User: Which surface of the target does this nanobody cover? The target is a 4'-phosphopantetheinyl transferase family protein from Flavobacteriaceae.

Target sequence: MPLYKTIKPNSYTSIFVWKIEESFDELLENTPLTERSENRLLSMKSELHQRGFLSVRHLLKAAGYNDFDLYYTDNGKPHLKDGNHISITHSFTFSALIISDIEVGIDIEKNREKIKIIQHKFVNFERGFIHEDDD

Starting nanobody: QVKLEESGGGLVQAGRSLRLSCAASEHISSFRFTGWFRQAPGKERESVAVINSSGDSTSYADSVKGRFTISRDNAKKTLYLQMNSLKPEDTAVYYCAALTRTRNYKWSWGQGTQVTVSS

A model of the two together, with the target as the first chain:
């Protein structure tokens, strides 16, 4: 199920999780990309990385954004043009993003049932909600 | 609207080469992406090679890197796939595909051409 979960840890923070089941061509269809993102997509080392990259654009759409709403600083960190804070993470089977009006981070732990939210200068917490495919 | 027609498939011995052609109804550079995909019996369709609108970026499946080359001739509205050092594992139906730049980024697909590599 593509959009796997939406989580609101508080009134100003939303988390979106995508289960990556679609092929490269399916994910790319109906997906607007900047020229920069197109070049990055083709430079990626594997189709699995390409699918992860594209699934993040589907998460952006679910959050009410698109690829044109992102920009990157010199360190490669993504930012939203509207000033909200964003953090993006992915594995081979899942991708996730967090959006908040405060500075936040997100990471998918190798423990397949957990996602970790990282708030700078704030207490971290975990929510068990990701069901990873078995190896 | 967008029409794509593959040619050049056939039966070939392992270690030899084939060149696939795809005749398009529009210049290749007018598409956002164009490429070759393949589907082997019992498997899902996979991307083989993709080229962007400007022609300066390409992507290849790991299994074909160094053996296959995507190219195009915009004046002739033709996309090519040069397949060298063919292996039995390359046996599949090969599809030409183009992603339009306008309205919703839709893929158009050719009918496919069979490539069979015998040992």
């Amino acid at each position: 199920m593509p959009l796997y979960k939406t989580i609101k840890p508080n009134s100003y923070t939303s988390i979106f999780v995508w289960k990556i089941e679609e092929s490269f061509d399916e994910l790319l269809e109906n997906t607007p990309l900047t020229e920069r993102s197109e070049n990055r997509l083709l430079s990626m080392k594997s189709e699995l990385h390409q699918r992860g990259f594209l699934s993040v654009r589907h998460l952006l759409k679910a959050a009410g954004y698109n690829d044109f709403d992102l920009y990157y600083t010199d360190n490669g960190k993504p930012h939203l043009k509207d000033g909200n804070h964003i953090s993006i993470t992915h594995s081979f089977t899942f991708s996730a993003l967090i959006i908040s009006d405060i500075e936040v981070g997100i990471d998918i732990e190798k423990n397949r049932e957990k996602i970790k939210i990282i708030q700078h200068k704030f207490v971290n917490f975990e929510r068990g909600f990701i069901h990873e495919d078995d190896d | 609207q967008v029409k794509l027609e593959e040619s050049g498939g056939g039966l070939v011995q392992a270690g030899r080469s084939l060149r696939l052609s795809c005749a398009a109804s529009e210049h290749i550079s007018s598409f956002r992406f164009t490429g070759w995909f393949r589907q082997a019996p019992g498997k899902e369709r996979e991307s083989v090679a993709v080229i962007n609108s400007s022609g300066d970026s390409t992507s290849y499946a790991d299994s074909v890197k160094g053996r296959f080359t995507i190219s195009r001739d915009n004046a002739k509205k033709t996309l090519y796939l040069q397949m060298n050092s063919l292996k039995p594992e390359d046996t599949a139906v090969y599809y030409c595909a183009a992603l339009t730049r306008t309205r919703n980024y839709k893929w158009s697909w050719g009918q496919g051409t069979q490539v069979t590599v015998s040992s």

Reply: It covers short helices and loops from target Ser23 to Gln50, where hydrophobic Phe24, Leu28, Leu41 and Leu42 lie among acidic Asp25, Glu29, Glu38 and Glu47. All structures and binding effects here are computed, not measured. Numbering is sequential along each chain, not an antibody scheme. Replacements are always in the nanobody, and each candidate is built on and compared with the best design so far, the incumbent.

User: The first candidate has Ile28Leu, Ile51Leu, Asn52Leu and Arg101Tyr. In CDR2, Asn52 rests on target Leu42 and Ile51 grazes it; the other two have no steady contact. What happens?

Reply: Predicted binding is improved, making this the incumbent. Leu52 lies against target Glu38, which Tyr101 brushes, and nanobody Ser57 gains a hydrogen bond to target Asn39. Leucine may suit the glutamate's hydrocarbon stem, though no replacement can be credited alone.

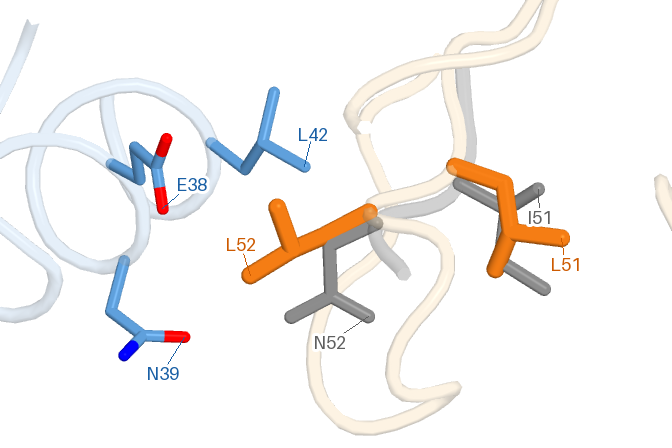
Asn52Leu and Ile51Leu near target Glu38, Asn39 and Leu42, with old side chains gray, new ones orange and target residues blue. Throughout, dashed lines are the polar contacts of just the one model drawn; the text counts only contacts that most of the models share.

User: What about Leu51Tyr, Tyr105His and Trp107Val? Leu51 grazes target Leu42. In CDR3, Tyr105 meets target Pro32 and bonds backbone to backbone with Asn30, while Trp107 covers target Asp25, Leu28 and Glu29.

Reply: The modelled interaction gets much weaker, and no reliable pose emerges. Valine probably cannot replace the tryptophan's broad surface or its hydrogen bond to the backbone of target Asp25.

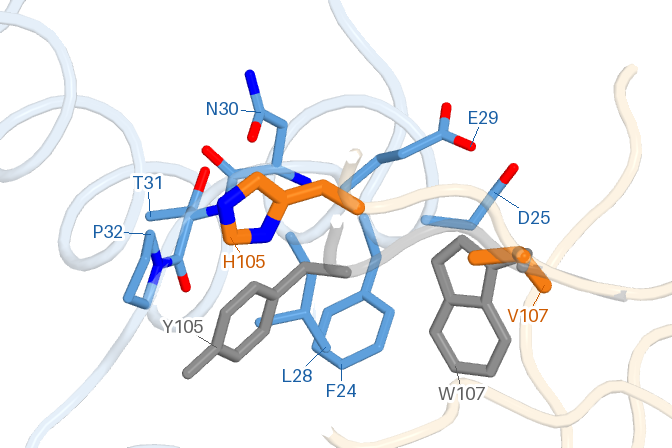
Tyr105His and Trp107Val overlaid on the incumbent's pose, near target Asp25, Leu28, Glu29 and Pro32.

User: Next come Arg32Ser, Leu52Phe, Leu99Asn and Tyr101Phe. Arg32 in CDR1 forms a salt bridge with target Glu38, which Leu52 and Tyr101 also touch; Leu99 meets target Leu28.

Reply: This set is predicted to be severely damaging. The pose is uncertain, but serine cannot make the salt bridge, and polar asparagine seems a poor partner for leucine.

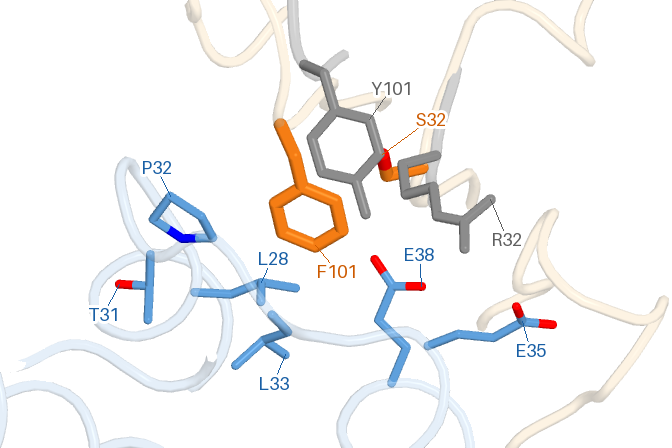
Tyr101Phe and Arg32Ser overlaid on the incumbent's pose, near target Leu33, Glu35 and Glu38.

User: And Val50Pro, Leu51Phe, Leu52Pro and Ser59Leu? Val50 touches target Phe24 and Leu42, Leu51 grazes Leu42, and Leu52 meets Glu38. Ser59 lies on target Leu42 and hydrogen-bonds to Gln50.

Reply: Predicted binding is sharply reduced, with no dependable placement. Prolines lack a backbone amide hydrogen, so two may distort the strand leading into CDR2.

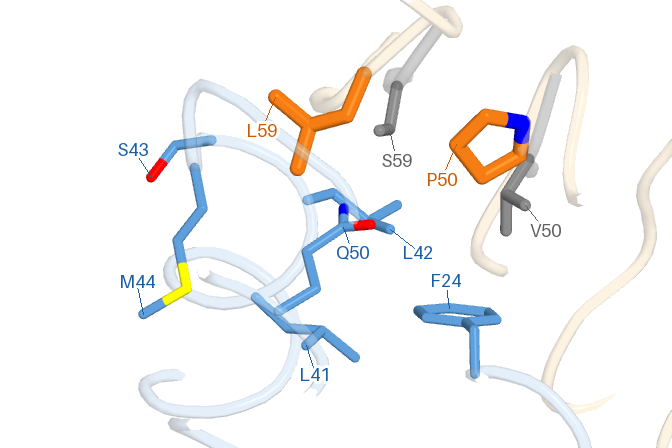
Ser59Leu and Val50Pro overlaid on the incumbent's pose, near target Phe24, Leu42 and Gln50.

User: How do Arg32Gln, Asp56Thr, Ser57His and Trp107Asn fare? Arg32 pairs with target Glu38, Ser57 touches Asn39 and Leu42, and Trp107 spans Asp25, Leu28 and Glu29. Asp56 has no steady partner.

Reply: They leave the modelled interaction far weaker and the pose unresolved. Losing both a positive charge and a large ring is a plausible cause.

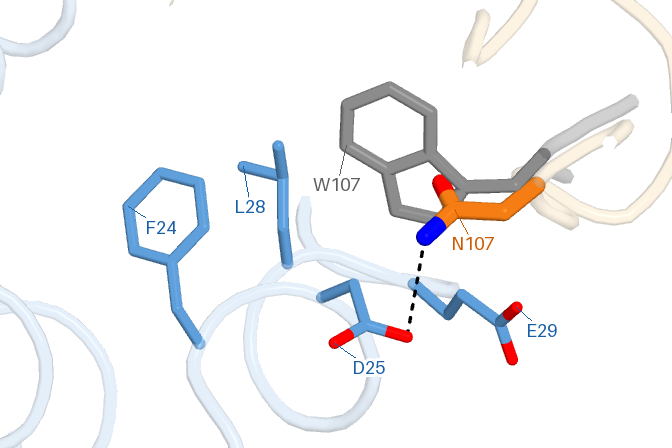
Trp107Asn beside target Phe24, Asp25, Leu28 and Glu29.

User: Consider Leu52Phe, Ser57Tyr and Ser59Leu. Leu52 meets target Glu38, while the serines flank target Leu42 and hydrogen-bond to Asn39 and Gln50, respectively.

Reply: Predicted binding is greatly reduced, and no convincing complex forms. Three bulkier side chains together may crowd this helix and displace its hydrogen bonds.

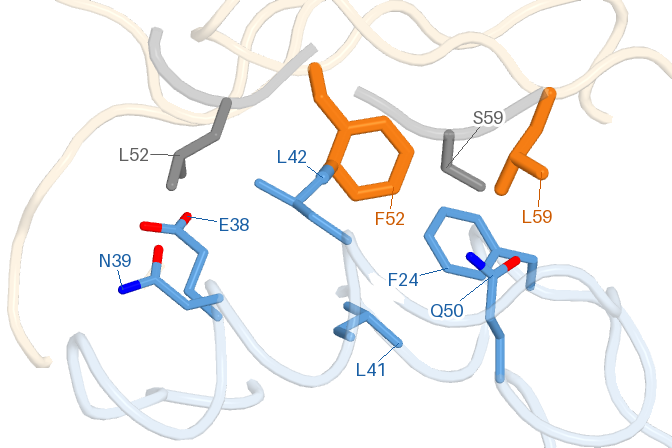
Leu52Phe and Ser59Leu near target Glu38, Leu42 and Gln50.

User: What of Leu52Tyr, Thr58Asn, Tyr101Leu and Tyr105His? Leu52 and, lightly, Tyr101 touch target Glu38; Thr58 skims Leu42; Tyr105 sits at Asn30 and Pro32.

Reply: The combination is predicted to be highly damaging, leaving no trustworthy pose. A ring may fit poorly at 52, and histidine may cover target Pro32 less well than tyrosine.

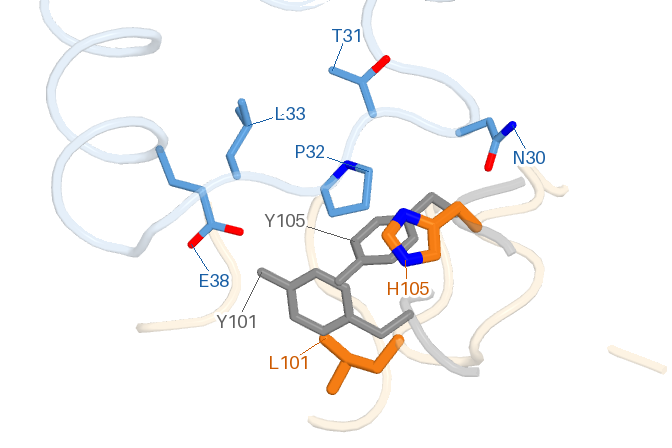
Tyr105His and Tyr101Leu overlaid on the incumbent's pose, near target Asn30, Pro32 and Glu38.

User: Take Leu52Arg, Leu99Tyr, Tyr105Leu and Trp107His. Leu52 contacts target Glu38, Leu99 and Trp107 share target Leu28, and Tyr105 covers Pro32.

Reply: The modelled interaction gets much weaker. Without a credible pose I can only infer that reshaping three CDR3 contacts costs more than any attraction between arginine and target Glu38 returns.

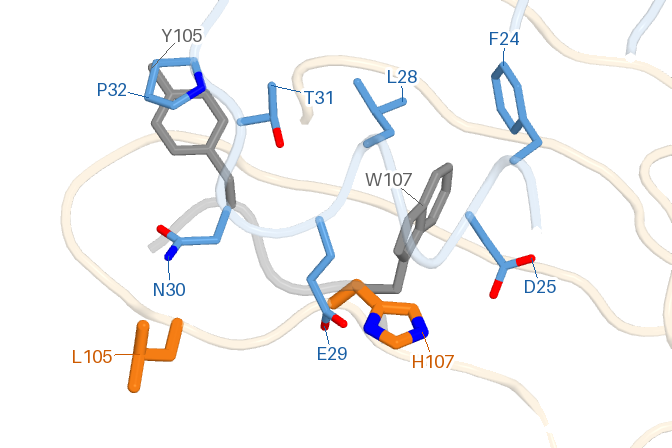
Tyr105Leu and Trp107His overlaid on the incumbent's pose, near target Asp25, Leu28, Glu29 and Pro32.

User: Now Phe33Leu, Leu52Ile, Ser57Asn and Tyr105Asp. Phe33 reaches target Leu28, Glu38 and Leu42. Leu52 meets target Glu38, Ser57 bonds to Asn39, and Tyr105 rests on Pro32.

Reply: Predicted binding is heavily reduced, with the placement in doubt. Two aromatic contacts disappear, and aspartate brings negative charge toward an acidic surface; either could matter.

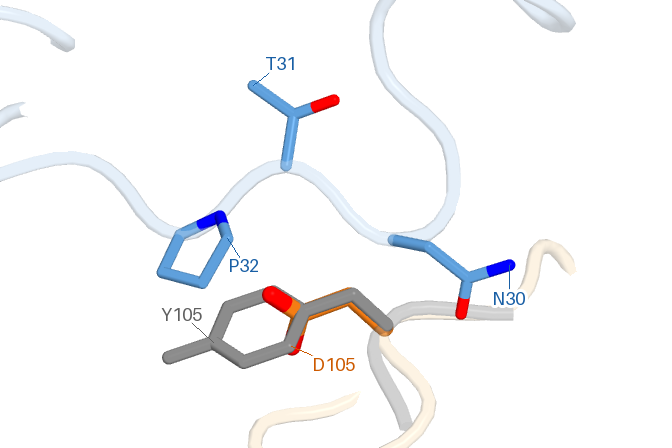
Tyr105Asp beside target Asn30, Thr31 and Pro32.

User: How about Leu51Val, Leu52Ile, Ser59Tyr and Tyr101Asp? Leu51 grazes target Leu42, Leu52 and Tyr101 touch Glu38, and Ser59 contacts Leu42 and Gln50.

Reply: These are predicted to be tolerated, with about the same result, so the incumbent stays. Ile52 touches target Glu38, Asn39 and Leu42. Tyr59 lies against target Leu42, Ser46 and Gln50 and hydrogen-bonds to the Glu47 backbone, while Asp101 has no steady contact. Gains and losses may cancel. Leu52Ile alone is thus unlikely to explain the previous candidate.

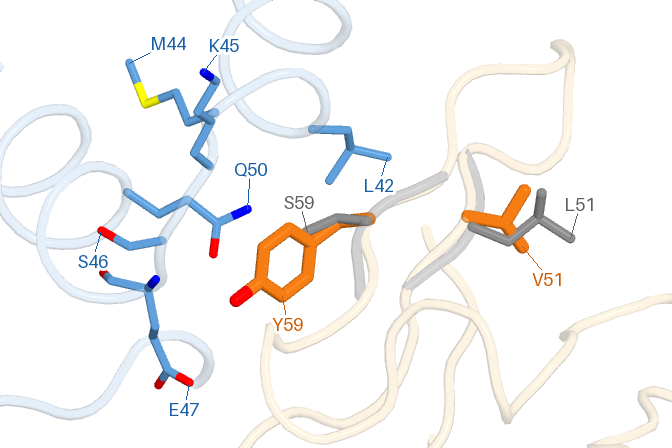
Ser59Tyr and Leu51Val near target Leu42, Ser46, Glu47 and Gln50.

User: And Ser53Thr, Gly55Asn and Ser57Lys? Only Ser57 has steady contacts, with target Asn39 and Leu42.

Reply: The modelled interaction gets stronger, and this becomes the incumbent. Asn55 takes over the hydrogen bond to target Asn39. Lys57 runs along target Asn39, Leu42 and Ser43, hydrogen-bonding to Ser43, while Thr53 stays clear. The wider polar network probably helps, even though nanobody Glu46 now sits near the like-charged target Glu47.

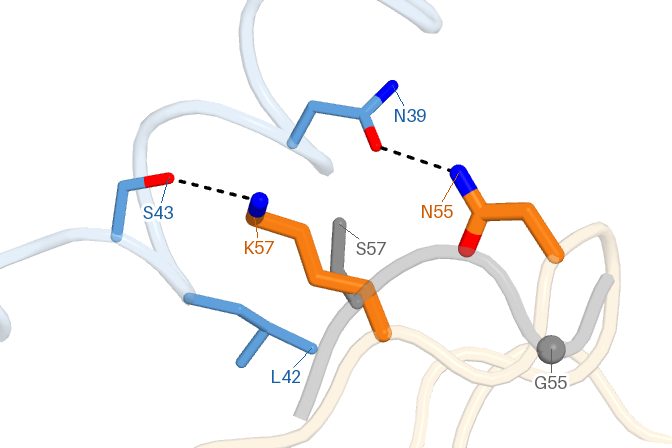
Ser57Lys and Gly55Asn beside target Asn39, Leu42 and Ser43.

User: What follows from Val50Ile, Leu52Tyr, Ser59Gly and Asn104Ala? Val50 touches target Phe24 and Leu42, Leu52 meets Glu38 and Asn39, Ser59 bonds to Gln50, and Asn104 brushes Asn30.

Reply: A large drop: the set is predicted to be damaging and yields no reliable pose. Extra bulk at 50 and 52 may fit badly, and glycine gives up the serine's hydrogen bond.

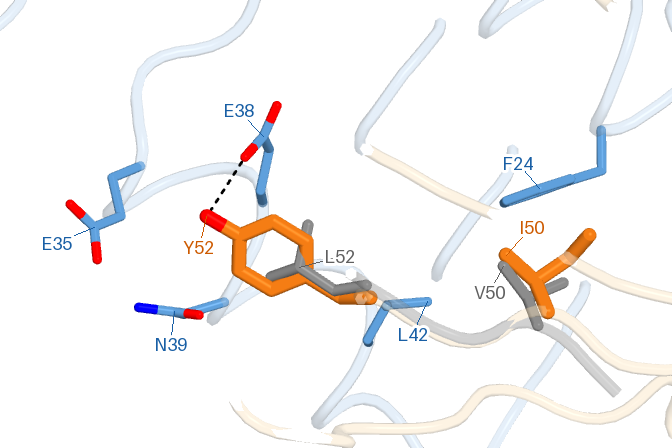
Leu52Tyr and Val50Ile near target Phe24, Glu38, Asn39 and Leu42.

User: Then there are Ser29Asp, Thr100Ser, Thr102Asp and Asn104Gly. Asn104 brushes target Asn30; the rest have no steady contact.

Reply: Predicted binding is improved, so all four carry forward in a new incumbent. Gly104 still only skims target Asn30 and the others remain off the interface. Elsewhere, nanobody Tyr101 gains a hydrogen bond to target Glu38, and nanobody Ser47 meets target Phe24. The replaced residues' contacts don't explain the gain; perhaps CDR3 settles differently.

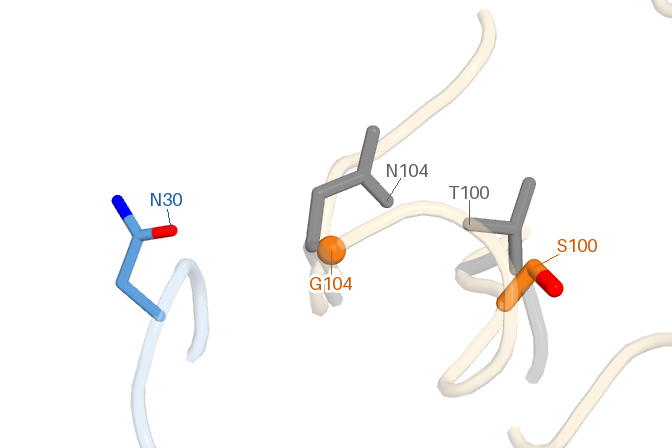
Asn104Gly and Thr100Ser, shown with target Asn30.

User: What about Arg32Lys, Phe33Asp, Asn55Pro and Ser59Ala? Arg32 pairs with target Glu38, and Phe33 contacts Leu28, Glu38, Leu41 and Leu42. Asn55 and Ser59 bond to target Asn39 and Gln50.

Reply: The modelled interaction gets far weaker, and the pose is unsettled. Lysine keeps the charge, but aspartate probably clashes chemically with the leucines and glutamate, while proline and alanine cannot keep the side-chain hydrogen bonds.

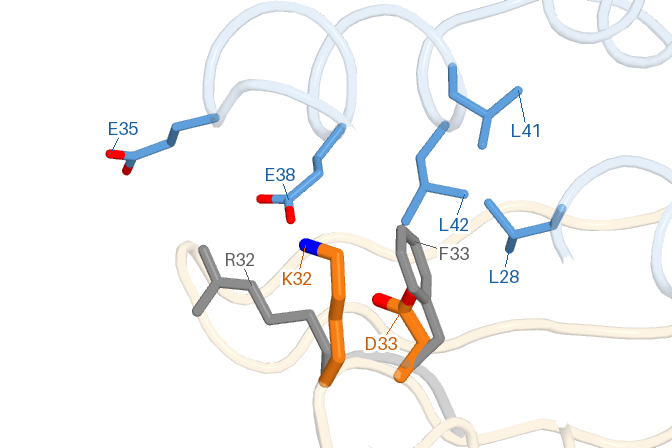
Phe33Asp and Arg32Lys overlaid on the incumbent's pose, near target Leu28, Glu38, Leu41 and Leu42.

User: And Phe33Met, Val50Ala, Leu52Met and Gly104Ala? Phe33 and Val50 share target Leu42 within the hydrophobic patch, Leu52 meets Glu38, and Gly104 skims Asn30.

Reply: Predicted binding is steeply reduced, without a dependable pose. All the new side chains are nonpolar, suggesting that shape matters too: methionine is flexible, and alanine may leave a gap.

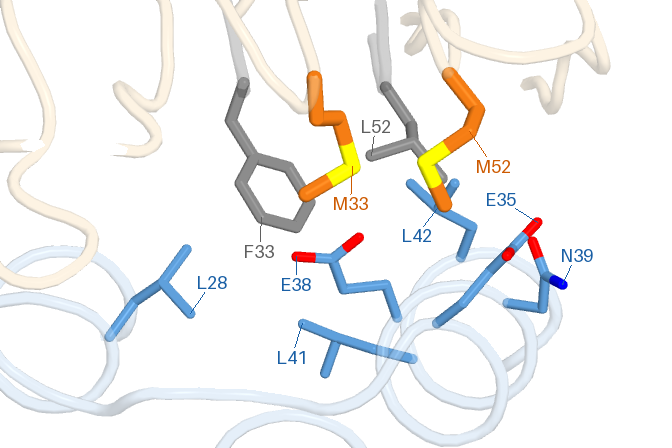
Phe33Met and Leu52Met near target Leu28, Glu38, Leu41 and Leu42.

User: How do Phe33Leu, Thr58Ile, Tyr101Arg and Tyr105Glu compare? Phe33 spans the target's leucines and Glu38, Thr58 grazes Leu42, Tyr101 bonds to Glu38, and Tyr105 covers Asn30 and Pro32.

Reply: The modelled interaction gets weaker, though a pose survives. Leu33 keeps only target Leu28, Ile58 still grazes Leu42, and Arg101 finds no steady partner. Glu105 retains the backbone bond to target Asn30 but loses Pro32, and nanobody Ser47 leaves target Phe24. The lost aromatic coverage is the likely cost.

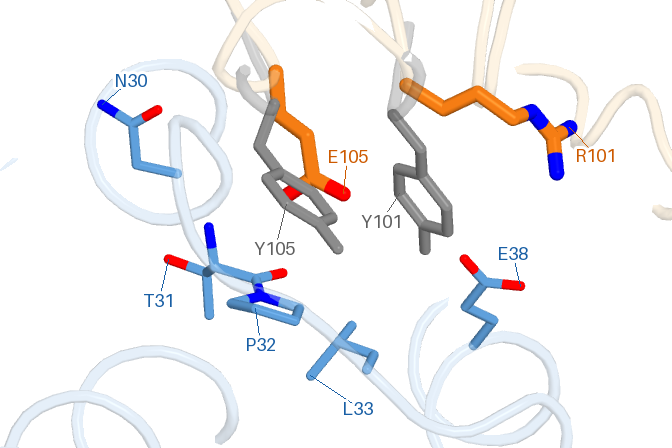
Tyr105Glu and Tyr101Arg near target Asn30, Pro32 and Glu38.

User: What happens with Phe33Arg, Thr58Ile and Tyr101Phe? Phe33 sits among the target's leucines, Thr58 skims Leu42, and Tyr101 bonds to Glu38.

Reply: They are predicted to be very damaging, and no credible pose remains. Arginine may bury a charge against the leucines, while phenylalanine lacks the hydroxyl that bonds to target Glu38.

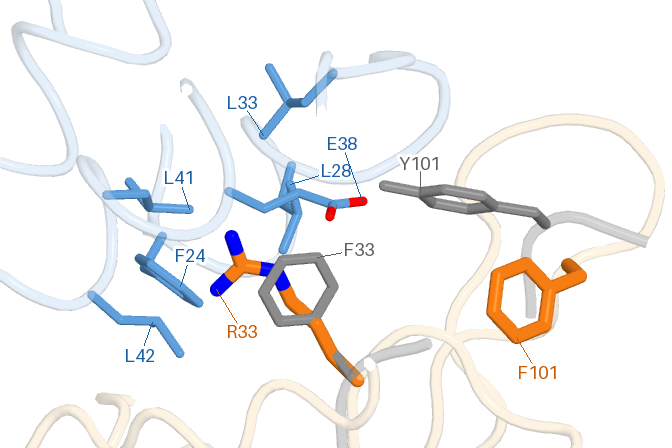
Phe33Arg and Tyr101Phe overlaid on the incumbent's pose, near target Leu28, Glu38, Leu41 and Leu42.

User: Which design is best overall, and what does this target want?

Reply: The incumbent formed by adding Ser29Asp, Thr100Ser, Thr102Asp and Asn104Gly. It also carries Ile28Leu, Ile51Leu, Asn52Leu, Arg101Tyr, Ser53Thr, Gly55Asn and Ser57Lys. Its predicted binding is greatly improved over the start, with a confidently modelled interface.

Final nanobody: QVKLEESGGGLVQAGRSLRLSCAASEHLDSFRFTGWFRQAPGKERESVAVLLTSNDKTSYADSVKGRFTISRDNAKKTLYLQMNSLKPEDTAVYYCAALSYDRGYKWSWGQGTQVTVSS

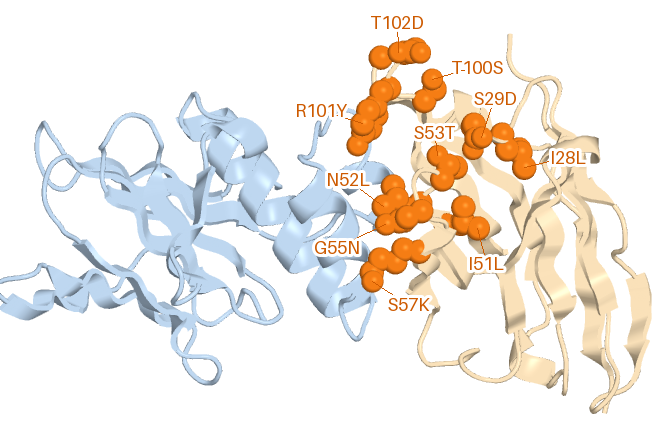
The final complex, with the target pale blue, the nanobody pale orange and side chains that differ from the start as orange spheres.

The predictions favor an aromatic and aliphatic core on the nanobody: Phe33 against the target's leucines, Val50 at target Phe24 and Leu42, Leu99 and Trp107 at target Leu28, and Tyr105 on target Pro32. Framework Phe37, Arg45 and Trp109, never varied, surround target Asp25.

Around target Glu38, they favor positively charged Arg32, leucine or isoleucine at 52, and the hydroxyl of Tyr101, although that position can accept aspartate in one combination. The polar rim suits hydrogen-bonding side chains: Asn55 for target Asn39, Lys57 for Ser43, and serine or tyrosine at 59 near Gln50.

They argue against giving up the rings at 33, 105 and 107, putting charge at 33 or rings at 52, and introducing prolines into CDR2. Because every candidate combines several replacements, each of these preferences remains an inference.